# A nanobody against a SnoaL-like protein from Nonomuraea

The target, a SnoaL-like protein from Nonomuraea, has this sequence: MTTRDLFDRQLAAIAGQDLEALLAQYHDDATVVRFDRVARGPAEIRELFTAYLSAKPQVDEIVSLQVTDDVIFYNAVMTIGGNRVTTYGTLVVRDGRVWRQTAAALPVT

The starting nanobody, numbered sequentially along its chain, is: EVQLVESGGGLVQAGGSLRLSCVASGISISGNMMAWYRQPPGNERDWVATILRGSTLYADSVKGRFTVSRDNAKNTLYLQMNSLEPEDTATYYCWDAPNKIWGQGTLVTVSS

Backbone model:
Amino acid sequence: MTTRDLFDRQLAAIAGQDLEALLAQYHDDATVVRFDRVARGPAEIRELFTAYLSAKPQVDEIVSLQVTDDVIFYNAVMTIGGNRVTTYGTLVVRDGRVWRQTAAALPVT
Amino acid sequence: EVQLVESGGGLVQAGGSLRLSCVASGISISGNMMAWYRQPPGNERDWVATILRGSTLYADSVKGRFTVSRDNAKNTLYLQMNSLEPEDTATYYCWDAPNKIWGQGTLVTVSS
């Protein structure tokens, strides 16, 4: 399983509203950082993604994607809670799982 | 009731082309994230290509040779495979992400 495969699994889990598939991709000591929140470890990350999936996110387009052995950097257009947004994120992968992640959603201009 | 049915597989010589079809019934595929996967004999299922509402993505091994597309009026997903190589031999599956549905697969055999 490659770092690119993990990105594709992220997309699939979001499209399928599959909380458990999404959580399975995270390292036990993972940290997810957003403008409005920092989630550390499995319980906080579960809470974060439970709320995220309740907004029914859809990935509409991958605008840019860069993948190294252990880093994913993307720009995507998404619909979240009925609103079209542009998103940017970084995933740092360790042992085949997300160890550190940043994510931002901004209004589409 | 809800089904994805692949077709278009077969035996082809190296360098040849095939077009696979995936016809959906019981659901609309318009705008859905959908993908093609393949399972080589004796191996795990590998990702091939993904189509989103506004973009397509390809595995490095098929980039430039394969094209995923869809016809919403026919509720059908396609995979155009050009410049086929023996390592492309596999059973090809289509997959609909929102409904988490797999097709039954269509076998592609590429001979040298």

The site spans a target helix, from R4 to G16, and a strand, from Q58 to I62. Initially the binder's CDR2 lies along the strand, near the acidic D60 and E61 and the hydrophobic I62. M33 in CDR1, W47 in the framework and W95 in CDR3 meet the helix, while the binder's K100 reaches the target's D18 just beyond it.

All structures and effects on binding described here come from prediction, not from laboratory measurement. Each trial modifies the current lead, the best design up to that point.

## CDR2 at the strand, CDR3 at the helix

Trial 1 combines L52N and Y58D in CDR2. L52 rests against the target's E61 and I62, and Y58 only grazes its R4. The modelled interface deteriorates sharply, and the starting design remains the lead. The variant has no reliable placement on the target. Making a hydrophobic contact polar could be responsible, but this trial cannot separate the two mutations.

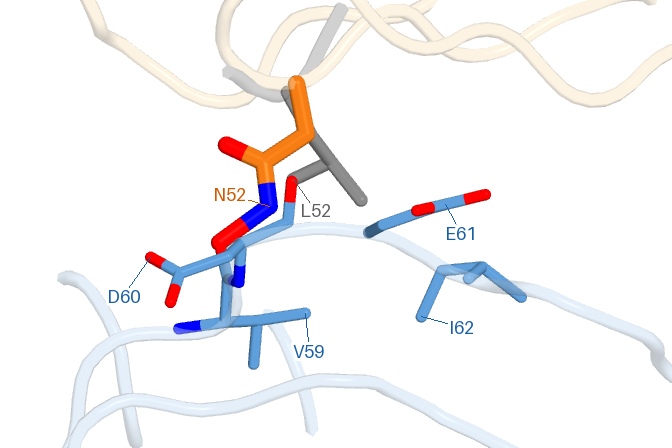
L52N beside target V59, D60, E61 and I62, with the old side chain gray, the new one orange and target residues blue. Each close-up shows one of several predicted models, with close polar atoms joined by dashes; a bond that most other predictions lack is treated as absent in the text.

Trial 2 makes W95Y in CDR3, where the tryptophan touches A12 on the target helix. The mutation is computed to be favorable and becomes part of the lead. The tyrosine has no consistent target contact at this stage, so contacts do not explain the gain. A smaller aromatic ring may simply fit better.

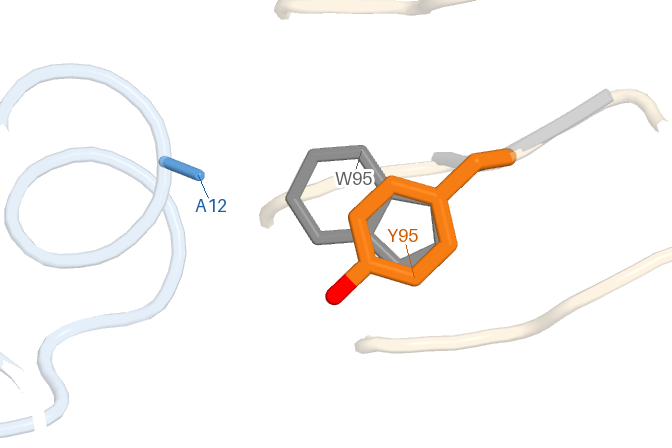
W95Y with target A12.

Trial 3 pairs S55Y with P98T. The binder's S55 touches the target's E61 and hydrogen-bonds to the backbone of I62, while P98 in CDR3 brushes A15 and G16 on the helix. The pair is predicted to be severely damaging and is dropped. No dependable complex emerges. Tyrosine may be too long to preserve the serine's hydrogen bond, or removing proline may loosen CDR3.

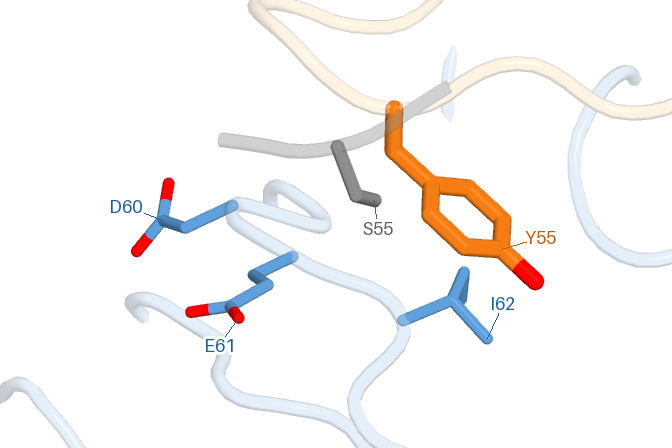
S55Y near target D60, E61 and I62.

In trial 4, G54R adds a side chain to a CDR2 glycine that makes a backbone-to-backbone hydrogen bond with the target's D60. The modelled interface improves, and R54 joins Y95 in the current lead. The backbone bond survives, the arginine lies against the target's E61, and the binder's A97 now touches A12 on the helix. A long, positive side chain plausibly suits this acidic stretch, although it forms no salt bridge here.

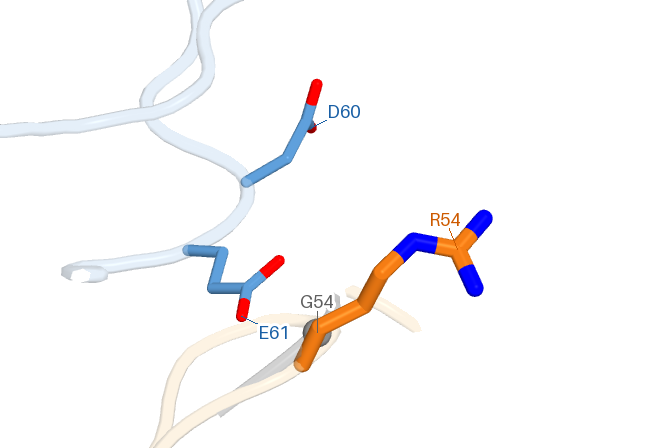
G54R alongside target D60 and E61.

## Hydrophobic and aromatic side chains

Trial 5 applies L52N alone, replacing a leucine that in the current lead contacts the target's I62. The result is a large predicted loss, and the leucine stays. The binder cannot be placed with any confidence. Asparagine is close to leucine in size but polar, which suggests that this spot needs a nonpolar surface. This mutation could have been enough to account for trial 1.

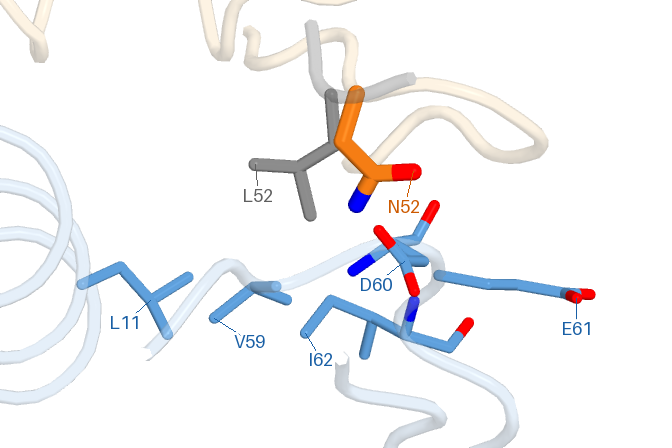
L52N among target L11, V59, D60, E61 and I62.

Trial 6 makes Y95D at the CDR3 tyrosine, which has no persistent target contact. It is expected to hurt badly and is not kept. The binding geometry becomes uncertain, with no lost contact to explain why. Since both tryptophan and tyrosine support a complex, an aromatic ring here may help organize the binding face in a way that a short, charged aspartate cannot.

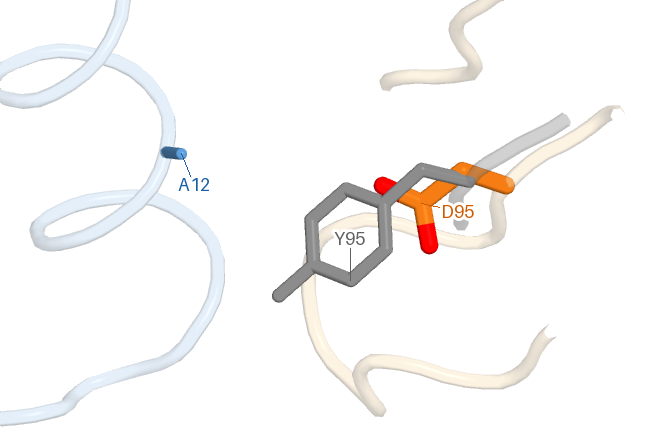
Y95D near target A12.

Trial 7, L52W, puts the largest aromatic side chain in place of the leucine touching the target's I62. It is computed to be strongly unfavorable, so the lead is unchanged. The prediction yields no trustworthy arrangement of the two proteins. Hydrophobicity alone seems insufficient, and the indole may be too bulky for the space beside the strand.

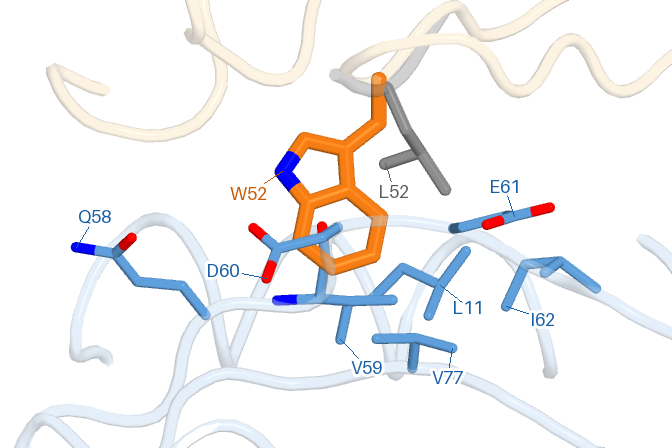
L52W overlaid on the earlier design's pose, with target L11, V77 and Q58 through I62.

Trial 8 tries the smaller ring of L52F at the same contact with the target's I62. The modelled interface deteriorates steeply, and L52 is retained. Here too the binder lacks a well-defined position. Taken together, the asparagine, tryptophan and phenylalanine variants suggest a requirement for both leucine's nonpolar character and its compact, branched shape.

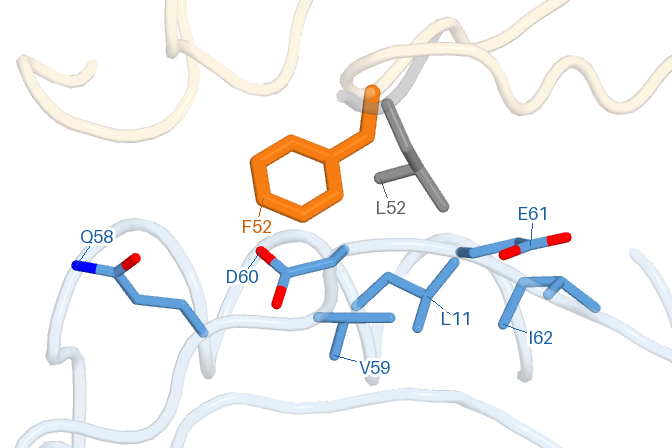
L52F overlaid on the earlier design's pose, with target L11 and Q58 through I62.

## Around the target helix

Trial 9 combines Y58R and P98S, at two peripheral binder positions. Y58 skims the target's R4, and P98 skims A15 and G16. This is a predicted loss, and neither mutation is carried forward. The new side chains make the same marginal contacts, which leaves the result unexplained. Repulsion between arginines and a more flexible CDR3 are both possible causes.

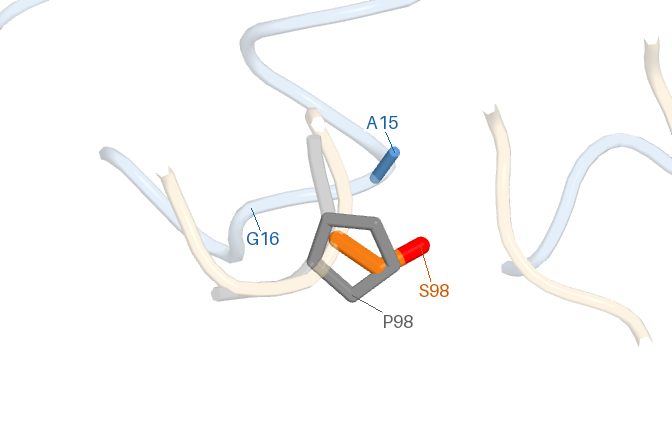
P98S next to target A15 and G16.

In trial 10, L57A shortens the other CDR2 leucine in contact with the target's I62. The mutation is predicted to be highly damaging and is set aside. No convincing docking remains. Alanine probably cannot reach across the space that leucine fills, leaving a hydrophobic part of the target poorly covered.

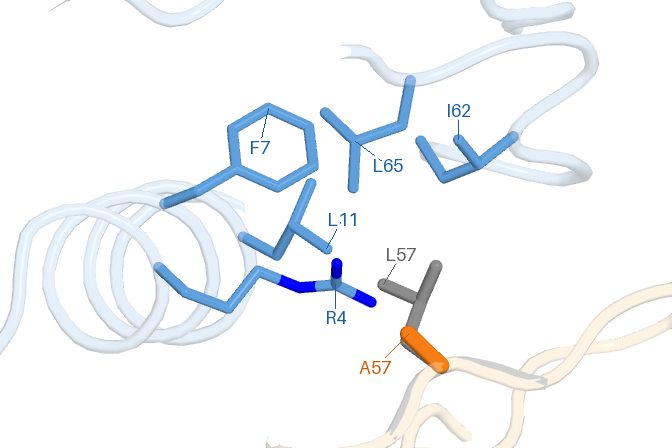
L57A overlaid on the earlier design's pose, with target R4, F7, L11, I62 and L65.

Trial 11 makes M33F in CDR1, where methionine lies across the target's L11, A12 and A15. It is expected to hurt, and the lead keeps its methionine. Phenylalanine touches the same residues, but the contacts around it change. The binder's Y37 loses a hydrogen bond to the target's D8, and its A97 moves from A12 to A15. Its K100 trades the salt bridge with D18 for a hydrogen bond to the backbone of G16. The rigid ring may nudge the binder away from its better polar contacts.

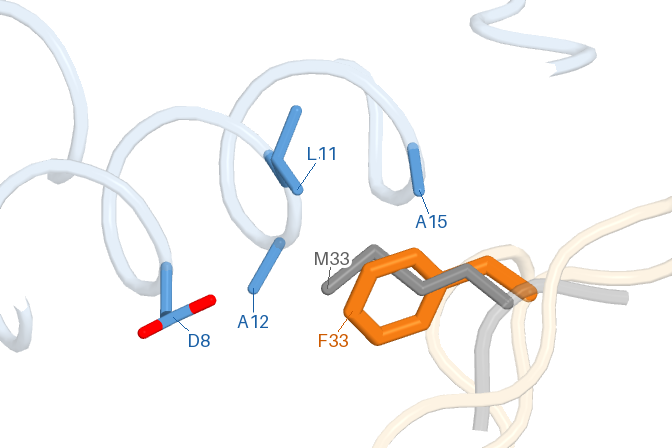
M33F against target D8, L11, A12 and A15.

## The acidic strand and the neighboring helix face

Trial 12, R53Y, replaces a CDR2 arginine that lies against the target's D60 and forms a salt bridge with it. A large predicted loss follows, and R53 stays. Tyrosine still touches D60 but cannot pair with its charge, which suggests that covering the aspartate is a poor substitute for the salt bridge.

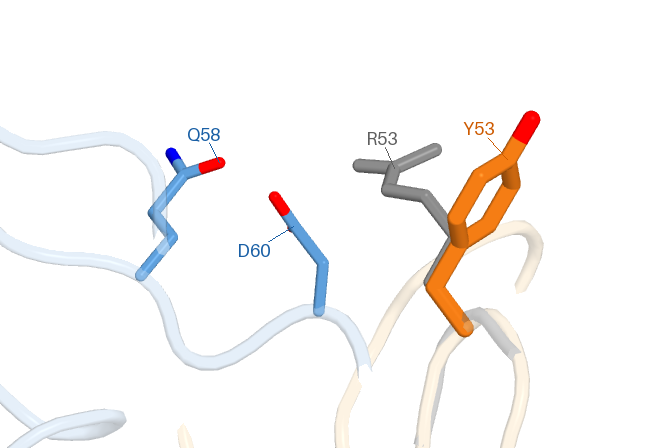
R53Y with target Q58 and D60.

Trial 13 makes M33N, putting a smaller, polar residue in place of the methionine on the target's L11, A12 and A15. It is predicted to be tolerated, with about the same outcome as the current lead, which is kept. The binder nevertheless shifts. N33 touches the target's A15 and Q58 and hydrogen-bonds to the backbone of V59. In the framework, D46 gains a salt bridge with the target's R9, and W47 moves from R4 onto R9 and A12. Hydrogen bonds from Y37 and W47 to the target's D8 disappear. The gains and losses appear to cancel.

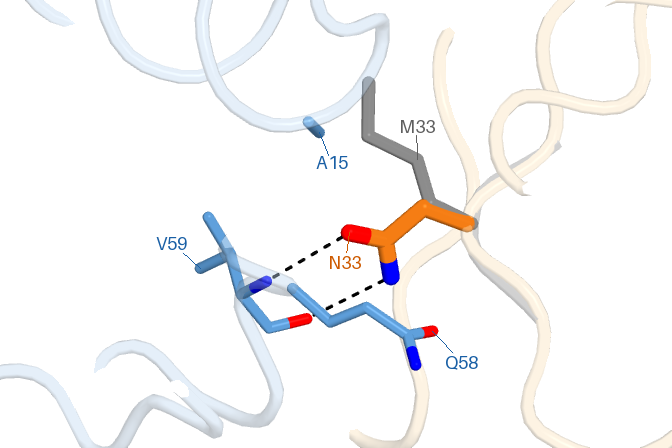
M33N with target A15, Q58 and V59, the old binder overlaid on the new pose.

Trial 14 combines M33S and S55D. M33 covers the target's L11, A12 and A15, while S55 touches E61 and hydrogen-bonds to the backbone of I62. The pair is predicted to be advantageous, and both mutations enter the lead. S33 touches only A15, and D55 keeps the backbone hydrogen bond while now resting against I62.

The binder shifts, with the same framework changes as in trial 13: D46 pairs with the target's R9, W47 moves onto R9 and A12, and the hydrogen bonds to D8 go. A smaller residue at position 33 therefore probably permits the shift, but the gain cannot be assigned to either mutation alone.

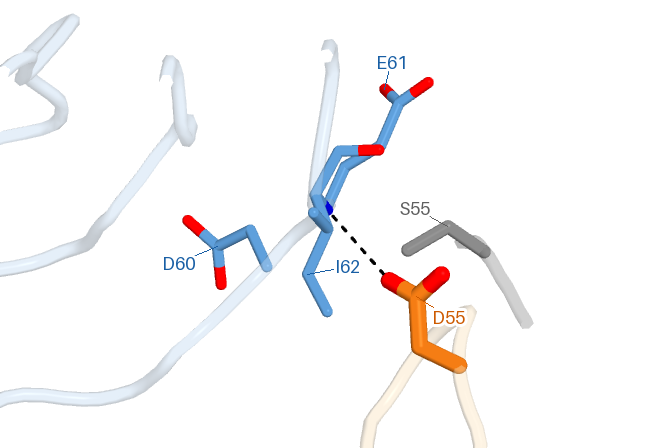
S55D beside target D60, E61 and I62.

Trial 15 reverts R54G in the shifted lead, where the arginine lies along the target's E61. The reversion is computed to be very unfavorable, so R54 remains. Glycine loses the E61 contact and makes only a glancing one with the target's D60. This agrees with trial 4 and suggests that the side chain is useful in both poses, whether through its reach, its charge or a steadier loop.

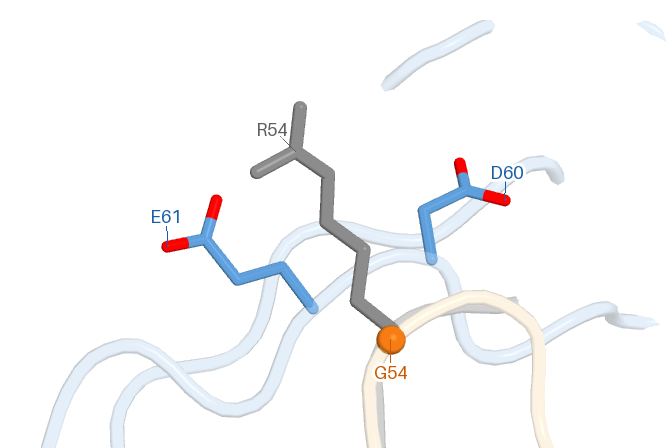
R54G near target D60 and E61.

Trial 16, R53L, puts a hydrophobic residue in place of the arginine salt-bridged to the target's D60. The modelled interface deteriorates, and the mutation is not adopted. Leucine sits against D60, and the binder's R54 regains a backbone hydrogen bond to that residue, but this apparently does not make up for the lost ion pair. Neither neutral replacement at position 53 matches arginine.

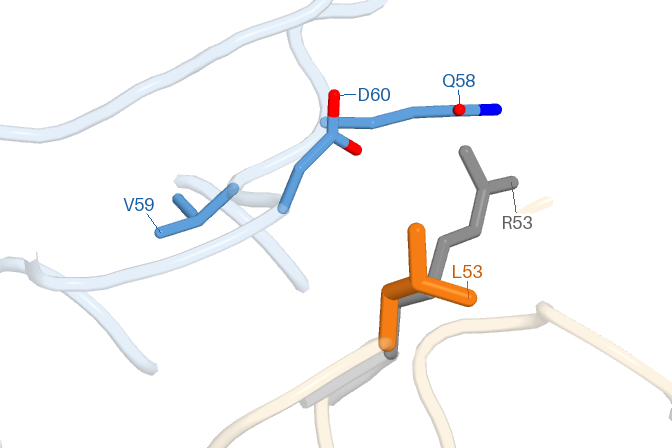
R53L with target Q58, V59 and D60.

## Facing the small residues of the helix

Trial 17 makes T50V in CDR2, exchanging a hydroxyl for a methyl group on a residue that only just reaches the target's A12. It is expected to hurt greatly, and threonine is kept. Valine makes fuller contact with A12, and R54 now touches the target's D60. However, D55 no longer rests against I62, L57 leaves D8, and the binder's own D60 loses a hydrogen bond to the target's T2. The closer local contact seems to unsettle the wider interface.

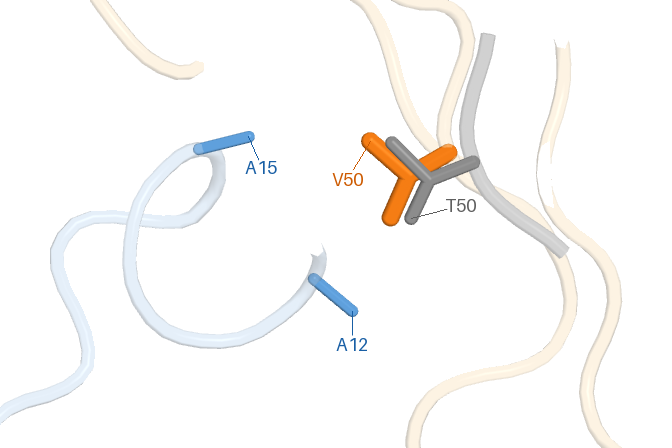
T50V facing target A12 and A15.

Trial 18 combines S33I and A97F, enlarging binder residues that touch the target's A15 and G16, respectively. The pair is predicted to be heavily damaging, and the lead stands. The variant has no credible binding position. Alanine and glycine offer a shallow surface that the larger side chains may crowd, though either mutation could be responsible.

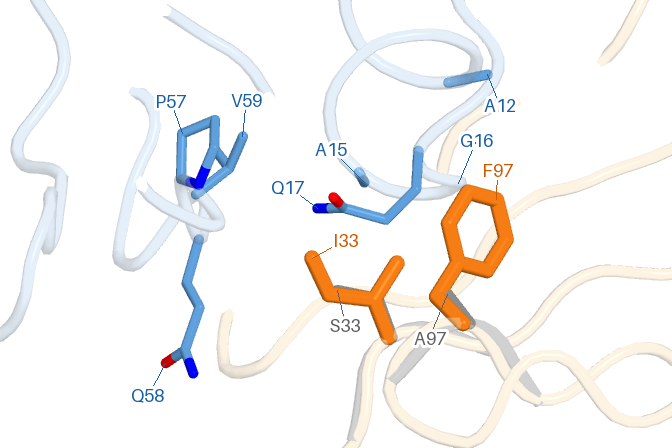
A97F and S33I overlaid on the earlier design's pose, with target A12, A15, G16, Q17, P57, Q58 and V59.

## The resulting interface

The best design is the lead from trial 14, which carries M33S, G54R, S55D and W95Y. Its interface is confidently modelled and predicted to be far better than the starting one.

Its sequence is: EVQLVESGGGLVQAGGSLRLSCVASGISISGNSMAWYRQPPGNERDWVATILRRDTLYADSVKGRFTVSRDNAKNTLYLQMNSLEPEDTATYYCYDAPNKIWGQGTLVTVSS

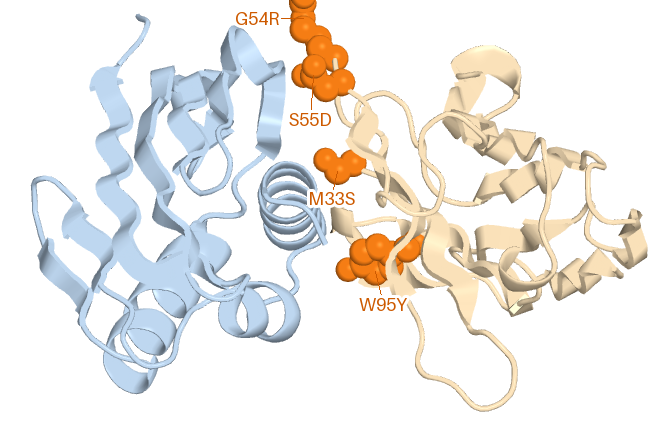
The whole final complex, with the target pale blue, the binder pale orange and side chains that differ from the start as orange spheres.

Along the target strand, the predictions favor arginine at binder positions 53 and 54, one to pair with D60 and the other to lie along E61. Position 55 holds a short, polar residue that hydrogen-bonds to the backbone of I62. Leucine is preferred at 52 and 57, which in the final pose cover the target's V59 and its D8 and L11, respectively.

Against the helix, the favored design has a small residue at 33, threonine at 50 and an aromatic at 95, where tyrosine now hydrogen-bonds to the backbone of G16. A97 also touches G16, and K100 meets Q17. The framework contributes too, although these positions go untested: W47 lies on the target's D8, R9 and A12, D46 pairs with R9, K63 pairs with D8, and the binder's D60 hydrogen-bonds to T2.

The predictions argue against polar or aromatic residues at 52, neutral ones at 53, glycine at 54, alanine at 57 and aspartate at 95. They also discourage phenylalanine at 33 and valine at 50, where nonpolar contact with the helix comes with losses elsewhere in the interface.